# Reshaping a nanobody against sporulation protein YqfC

The starting design is a 124-residue nanobody, modelled against exposed strands of sporulation protein YqfC from an unclassified Candidatus Epulonipiscium. Its three binding loops, the CDRs, all make contact, as does its framework. Every structure, and every gain, loss or tie described here, is a computational estimate rather than a measurement.

Target sequence: MNGVFDQMPVITILGNETLTIENFLNIIEYNDETIRLKLKIGIVAITGRQLEAKNMTQDQITIKGYIEGINFIKLGG

Starting nanobody: QVQLVESGGGLVQPGGSLRLSCAASGFTSSSNFMGWFRQDPGKEREFVAALFGSAGVTAYADSVKGRFTISRDNAKNTLYLQMNNPKPEDTAVYYCARISKKRWNQNDEYYDYWGQGTQVTVSS

A model of the two together, with the target as the first chain:
Amino acid sequence: MNGVFDQMPVITILGNETLTIENFLNIIEYNDETIRLKLKIGIVAITGRQLEAKNMTQDQITIKGYIEGINFIKLGG
Amino acid sequence: QVQLVESGGGLVQPGGSLRLSCAASGFTSSSNFMGWFRQDPGKEREFVAALFGSAGVTAYADSVKGRFTISRDNAKNTLYLQMNNPKPEDTAVYYCARISKKRWNQNDEYYDYWGQGTQVTVSS
């Protein structure tokens, strides 16, 4: 393995209703208003209404709903 | 009337495998968030794995990802934990739990029903 950041997360947003994250590590919070995901670079919080997720692969996830915010939370900080 | 009954625990050697089962009754497990936790005496309860609703989205604790797999058999209303390549650190009582509010994080405050637990011991 090449290091902590050898595969960077890729976030793709289609409008304000669909968001896909590639190369995520884990889900740490899940409900219809907030989905928090662990990434190599930190934690991302997806906020909104009527949120629902589906794994596309083991490390790719699609979130659908009314997306209102995307917030990156620094690890250790 | 909600009941969760774990089974399949026991003694396993490092590098082997073991499958835990959680038979659910009184509710439909596929309509709920479900999870596995574990606890050693004298330690805090630790999140292991969760499976969310009908979409089948899963989450794992870092310590077990790549080795354990959570799954569900809807016809049997049963949740599973497949434990591959167990380590001595995996020795614990394993609990199945239901999440009542369709909200989840790794804290156990959202779980409204717990099973009795099944002991898993990983020998050296």
């Amino acid at each position: 393995m090449n290091g902590v950041f050898d595969q960077m997360p890729v976030i793709t947003i289609l409008g304000n209703e669909t968001l896909t994250i590639e190369n995520f590590l884990n889900i740490i919070e899940y409900n219809d208003e907030t989905i928090r995901l662990k990434l190599k670079i930190g934690i991302v919080a997806i906020t909104g209404r009527q949120l629902e997720a589906k794994n596309m692969t083991q490390d790719q996830i699609t979130i659908k709903g009314y997306i209102e915010g995307i917030n990156f939370i620094k690890l250790g900080g | 009337q909600v009941q969760l009954v774990e089974s399949g625990g026991g003694l396993v050697q490092p590098g082997g495998s073991l499958r835990l089962s959680c038979a659910a009754s009184g509710f439909t497990s596929s309509s709920n968030f479900m999870g596995w936790f574990r606890q050693d005496p004298g330690k805090e309860r630790e999140f292991v794995a969760a499976l969310f609703g009908s979409a089948g989205v899963t989450a794992y604790a870092d310590s077990v990802k790549g080795r354990f797999t959570i799954s569900r058999d809807n016809a049997k209303n049963t949740l599973y934990l497949q434990m591959n390549n167990p380590k001595p650190e995996d020795t614990a009582v394993y609990y199945c739990a239901r999440i009542s509010k369709k909200r989840w994080n790794q804290n156990d405050e959202y779980y409204d029903y717990w099973g009795q637990g099944t002991q898993v011991t990983v020998s050296s």

Numbering runs sequentially along each chain, without an antibody scheme. The binder's F33 (CDR1), F52 (CDR2) and W104 (CDR3) gather around target Y30. In the framework, Y60 and K65 hydrogen-bond to target N26 and L25 respectively, and D62 forms a salt bridge with target K38. Each round alters the current lead, initially this design.

## Round 1: E109G

The binder's E109, in CDR3, has no stable contact with the target. The model suggests that E109G leaves affinity about where it was. Glycine makes no contact either, and although CDR2 contacts shift, the acid seems dispensable. The starting design stays.

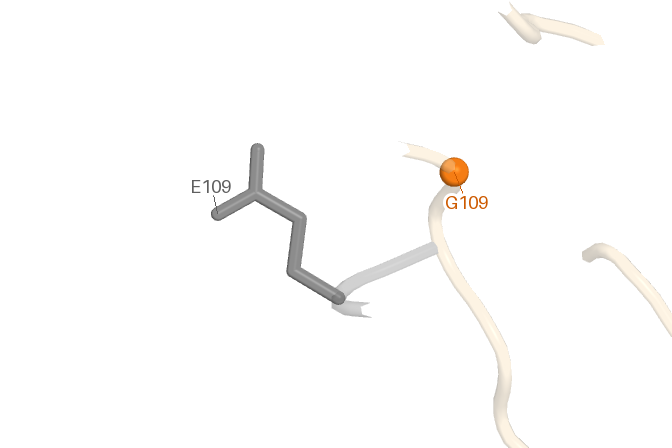
E109G, with the old binder overlaid on the new pose and no target residue near enough to draw; close-ups show old side chains gray, new ones orange and target residues blue. Here and below, any dashes link polar atoms that lie close in one sampled model; a bond that most other predictions lack is treated as absent in the text.

## Round 2: F33L

The binder's F33 rests against target Y30. Following F33L, predicted binding is reduced, and the change is dropped. No reliable pose emerges; perhaps leucine, though hydrophobic, cannot replace a flat ring here.

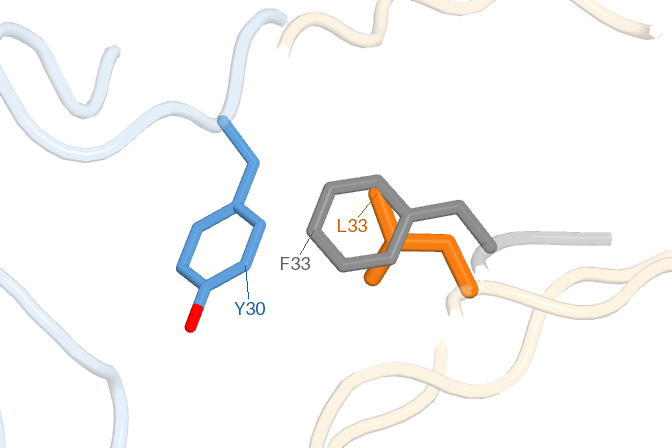
F33L with target Y30.

## Round 3: F33H + G56I + V57A + A59L

Beyond F33's contact with target Y30, V57 lies on target A53 and K54, G56 grazes target N55, and A59 skims target N26 and I27. Per the model, the combination probably impairs recognition severely, and it is discarded. Without a dependable pose, crowding at 56 or 59 is only one candidate cause.

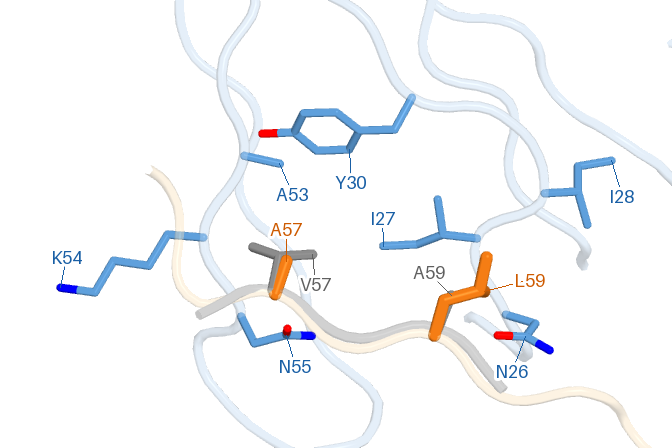
V57A and A59L overlaid on the earlier design's pose, with target N26, I27, I28, Y30, A53, K54 and N55.

## Round 4: F33L + F52S + R103K

F33 and F52 both meet target Y30, while R103 in CDR3 leans on target N31. The variant is predicted to bind much worse and is set aside. Its placement is uncertain, but removing both rings plausibly leaves target Y30 poorly covered.

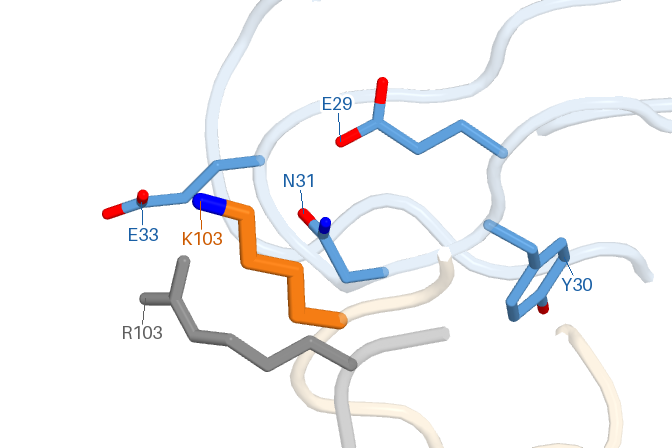
R103K with target E29, Y30, N31 and E33.

## Round 5: F33Y + F52Y + T58Q

Both phenylalanines contact target Y30, and T58 in CDR2 makes a backbone hydrogen bond to target N55. In terms of predicted binding, this is a long step backward, so the lead stands. No trustworthy pose shows which change is responsible, but keeping both positions aromatic is apparently not enough.

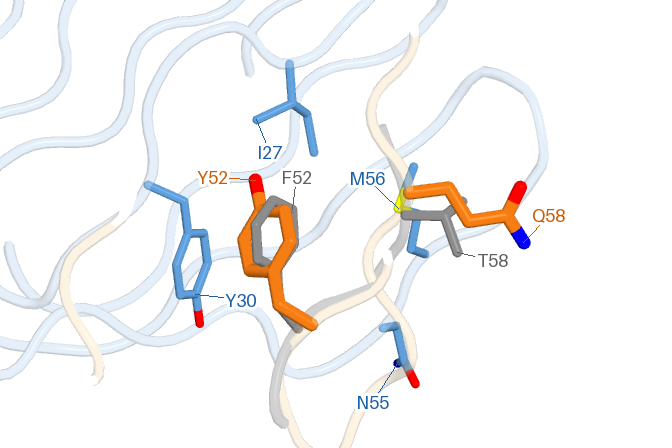
F52Y and T58Q with target I27, Y30, N55 and M56.

## Round 6: N105S

N105 in CDR3 only brushes target I28 and E29. The model suggests that N105S raises affinity, and it becomes the current lead.

Serine itself just grazes target I28, but R103 gains a salt bridge with target E29 and W104 packs against target Y30. V57 trades target A53 and K54 for M56, and T58 loses its backbone bond. The smaller residue may let CDR3 settle more closely.

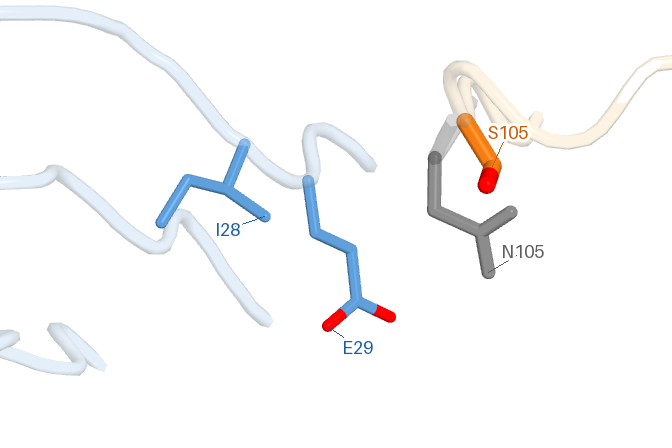
N105S with target I28 and E29.

## Round 7: R103H

R103 now pairs with target E29 and rests on target N31. Following R103H, computed binding is enhanced, and histidine is kept. It packs against and hydrogen-bonds to both residues. A compact ring that can donate and accept hydrogen bonds seems to suit this polar pair better than a long, flexible cation.

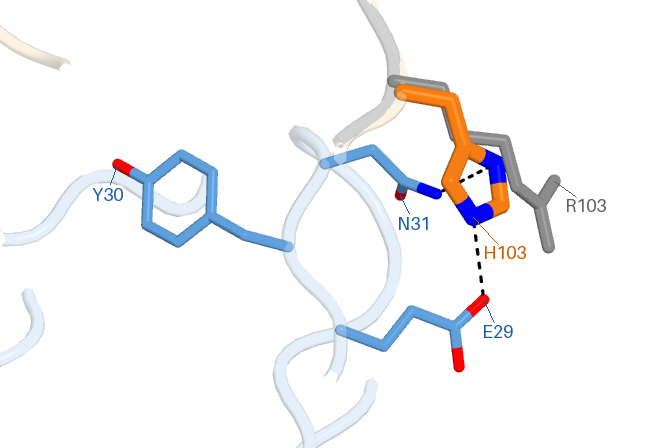
R103H with target E29, Y30 and N31.

## Round 8: T58W + A59F + S105L

All three make glancing contacts: T58 with target I27 and M56, A59 with target N26 and I27, and S105 with target I28. Per the model, these changes probably weaken recognition greatly, and none is kept. No credible pose results. Light contact need not mean spare room, and the added bulk may hold the binder away.

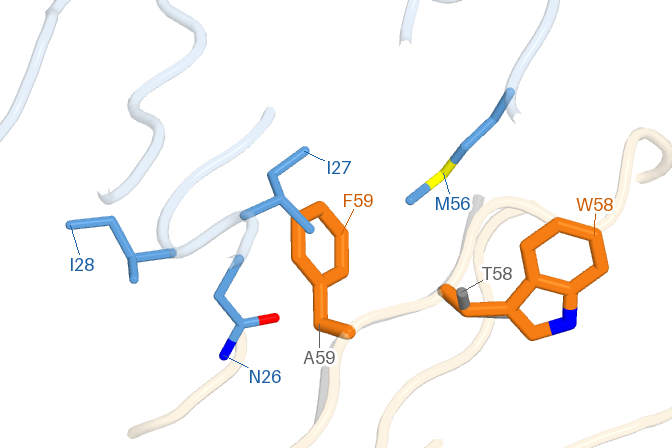
A59F and T58W overlaid on the earlier design's pose, with target N26, I27, I28 and M56.

## Round 9: V57M + W104Y + E109G

V57 currently contacts target I27 and M56, and E109 has no steady partner. W104 lies along target I27 through Y30, bonding backbone to backbone with the last. This variant is predicted to bind better and becomes the current lead.

M57 spans target Y30, A53 and M56. Y104 preserves tryptophan's contacts and adds a hydrogen bond to the backbone of target I27, while G109 stays clear. Elsewhere, F52 reaches target I27, D62 hydrogen-bonds to target N26, and Q106 pairs backbones with target I28, though A55 leaves target K54. Methionine's reach and tyrosine's hydroxyl are plausible contributors, but neither is tested alone.

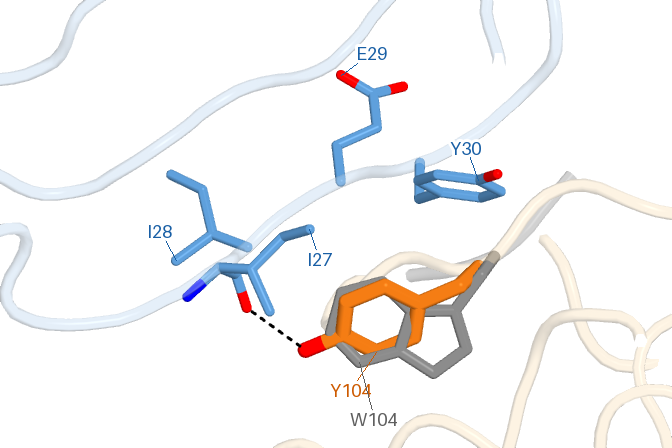
W104Y with target I27, I28, E29 and Y30.

## Round 10: Q106E

Q106 in CDR3 packs against target I28 besides sharing that backbone bond. In terms of modelled binding, Q106E is a major step backward, and glutamine stays. Glutamate retains the packing but loses the bond, and D62's hydrogen bond to target N26 goes too. A negative charge may be unwelcome beside hydrophobic target I28 and near acidic target E29.

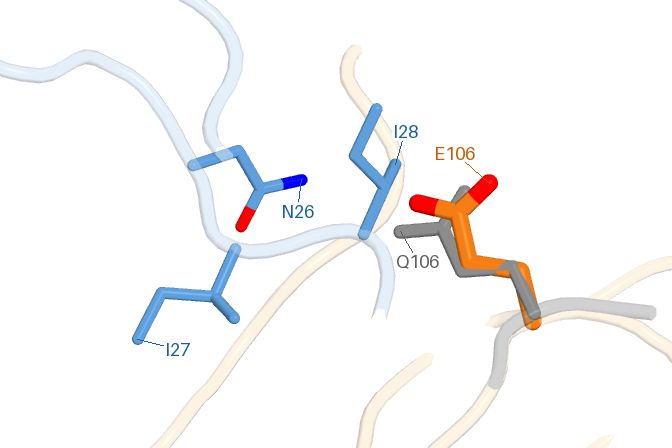
Q106E with target N26, I27 and I28.

## Round 11: F52Y

F52 sits against target I27 and Y30. The model suggests that F52Y leaves affinity far lower, so phenylalanine remains. Tyrosine keeps both contacts and adds target M56, while D62 again loses its bond to target N26. The contacts hardly explain so large a drop; burying a hydroxyl among hydrophobic groups could be costly. This change may also account for round 5.

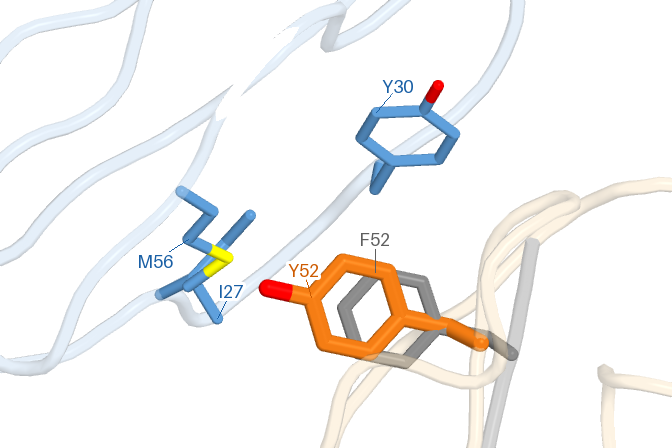
F52Y with target I27, Y30 and M56.

## Round 12: H103K

H103 engages target E29 and N31 through packing and hydrogen bonds. Following H103K, predicted binding is reduced, and histidine stays. Lysine merely rests on target N31 and forms no salt bridge. As with arginine, hydrogen-bond geometry appears to matter more than positive charge.

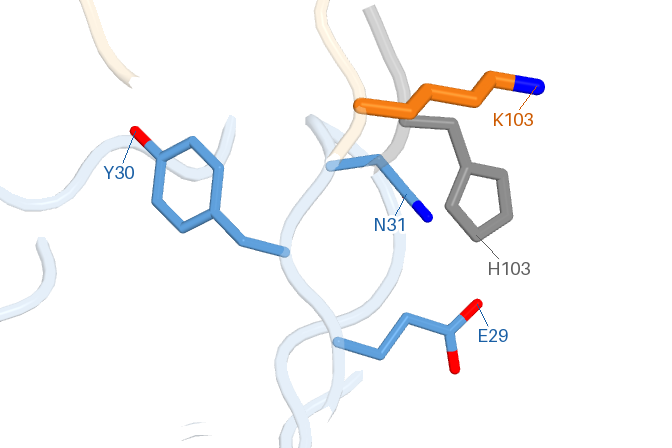
H103K with target E29, Y30 and N31.

## Round 13: A59N

A59 in CDR2 lightly touches target N26 and I27. Per the model, A59N probably impairs recognition badly, and it is rejected. The binder has no well-defined pose. This lone change suggests little tolerance for a larger or more polar residue, consistent with the earlier variants carrying leucine or phenylalanine here.

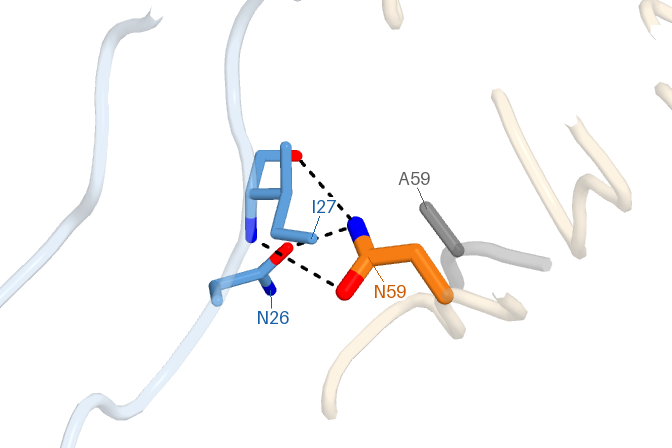
A59N with target N26 and I27.

## Round 14: F52M + M57V + H103S

F52 covers target I27 and Y30, M57 spans target Y30, A53 and M56, and H103 holds target E29 and N31. The variant is expected to bind far worse and is dropped.

Each replacement reaches less: M52 keeps only target Y30, V57 only target M56, and S103 only target N31. Q106 also lets go of target I28, and D62 of target N26. The interface seems to loosen broadly, with no single culprit identifiable.

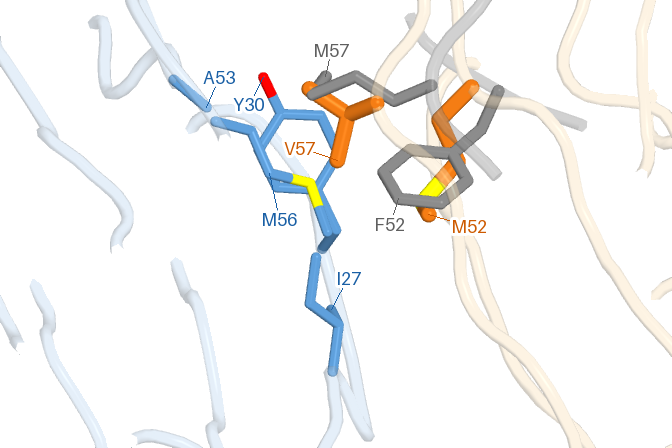
M57V and F52M with target I27, Y30, A53 and M56.

## Round 15: F33Y

F33 still packs against target Y30. In terms of predicted binding, F33Y improves on the current lead and is carried forward. Tyrosine only grazes target Y30 in this model, so the contacts do not explain the gain. The same hydroxyl addition fares very differently at 33 and 52.

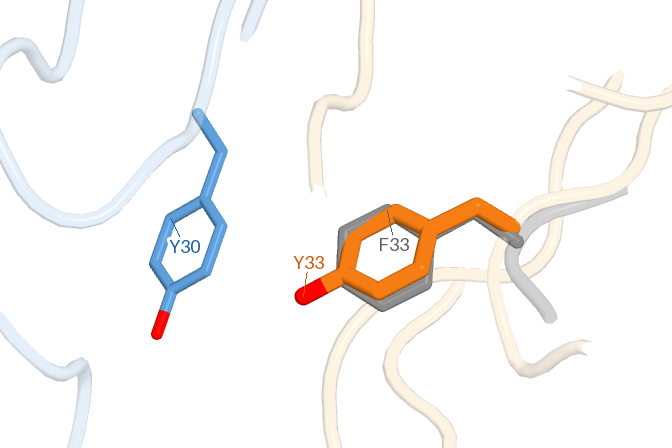
F33Y with target Y30.

## Round 16: S54I + S105I + Y110F

S54 in CDR2 skims target E52, while S105 and Y110 in CDR3 brush target I28 and E29 respectively. The model suggests that affinity falls steeply, so the lead is unchanged. No convincing pose is found. Each change removes a hydroxyl, and bulk at 105 echoes round 8, but the causes cannot be separated.

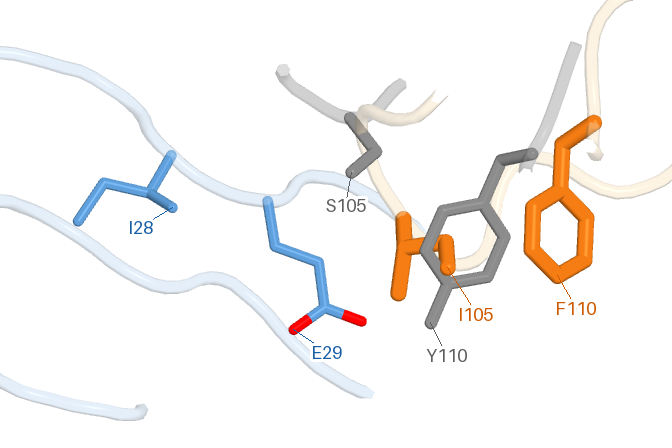
S105I and Y110F with target I28 and E29.

## Round 17: Y33R + A59D + Y104N + S105G

Y104 lies along target I27 through Y30, whereas Y33, A59 and S105 lightly touch parts of target N26 through Y30. Following these changes, computed binding is sharply reduced, and all are discarded. The pose is unresolved. Losing two rings could be enough, as could placing an acid at the sensitive position 59.

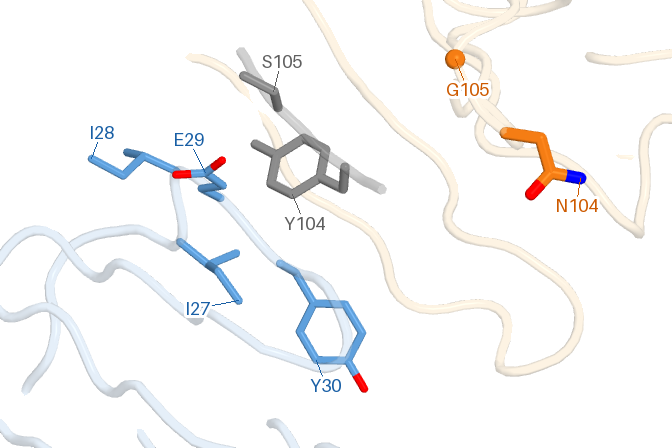
Y104N and S105G overlaid on the earlier design's pose, with target I27, I28, E29 and Y30.

## Round 18: S29L + S54D + A55N + I99S

S54 grazes target E52; the binder's S29 (CDR1), A55 (CDR2) and I99 (CDR3) have no persistent target contacts. Per the model, this set probably enhances recognition, and it is kept.

The binder's N55 now hydrogen-bonds to the backbone of target A53, while L29 and S99 remain out of contact. D54 sits near the like-charged target E52. The new bond may outweigh that repulsion, but no change is isolated.

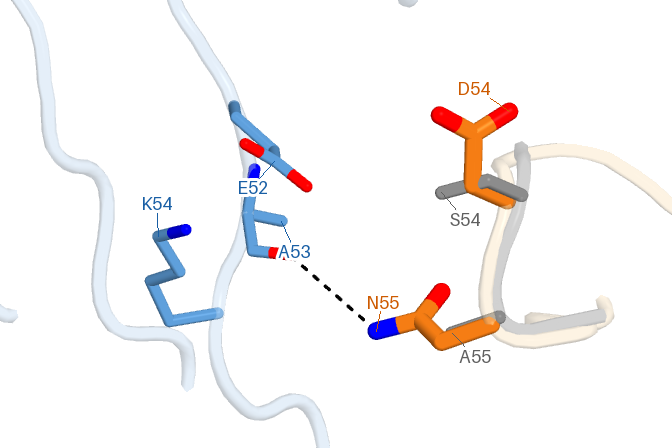
S54D and A55N with target E52, A53 and K54.

## What this target wants from a binder

The round 18 design is the best overall, with a confidently modelled interface and predicted binding far better than the start. It carries S29L + F33Y + S54D + A55N + V57M + I99S + R103H + W104Y + N105S + E109G.

Final nanobody: QVQLVESGGGLVQPGGSLRLSCAASGFTLSSNYMGWFRQDPGKEREFVAALFGDNGMTAYADSVKGRFTISRDNAKNTLYLQMNNPKPEDTAVYYCARSSKKHYSQNDGYYDYWGQGTQVTVSS

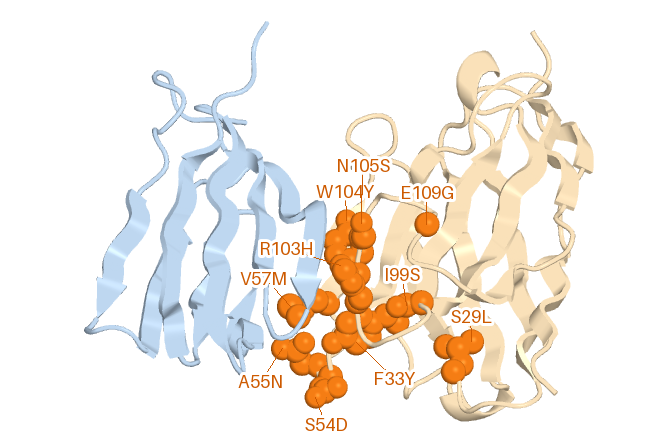
The final complex, with the target pale blue, the binder pale orange and side chains that differ from the start as orange spheres.

The predictions favor surrounding target Y30 and I27 with rings and hydrophobic groups: tyrosine at binder position 33, phenylalanine at 52 and, on evidence from combined changes, methionine at 57 and tyrosine at 104. They favor histidine at 103 for target E29 and N31, and neutral glutamine at 106 beside target I28. Hydrogen bonds to the target's backbone from N55, K65, Y104 and Q106 accompany this packing, as do the framework contacts of Y60 and D62.

The predictions also favor keeping 59 and 105 small, as alanine and serine. They argue against leucine at 33, tyrosine at 52, lysine at 103, glutamate at 106, and adding bulk wherever a contact merely looks light.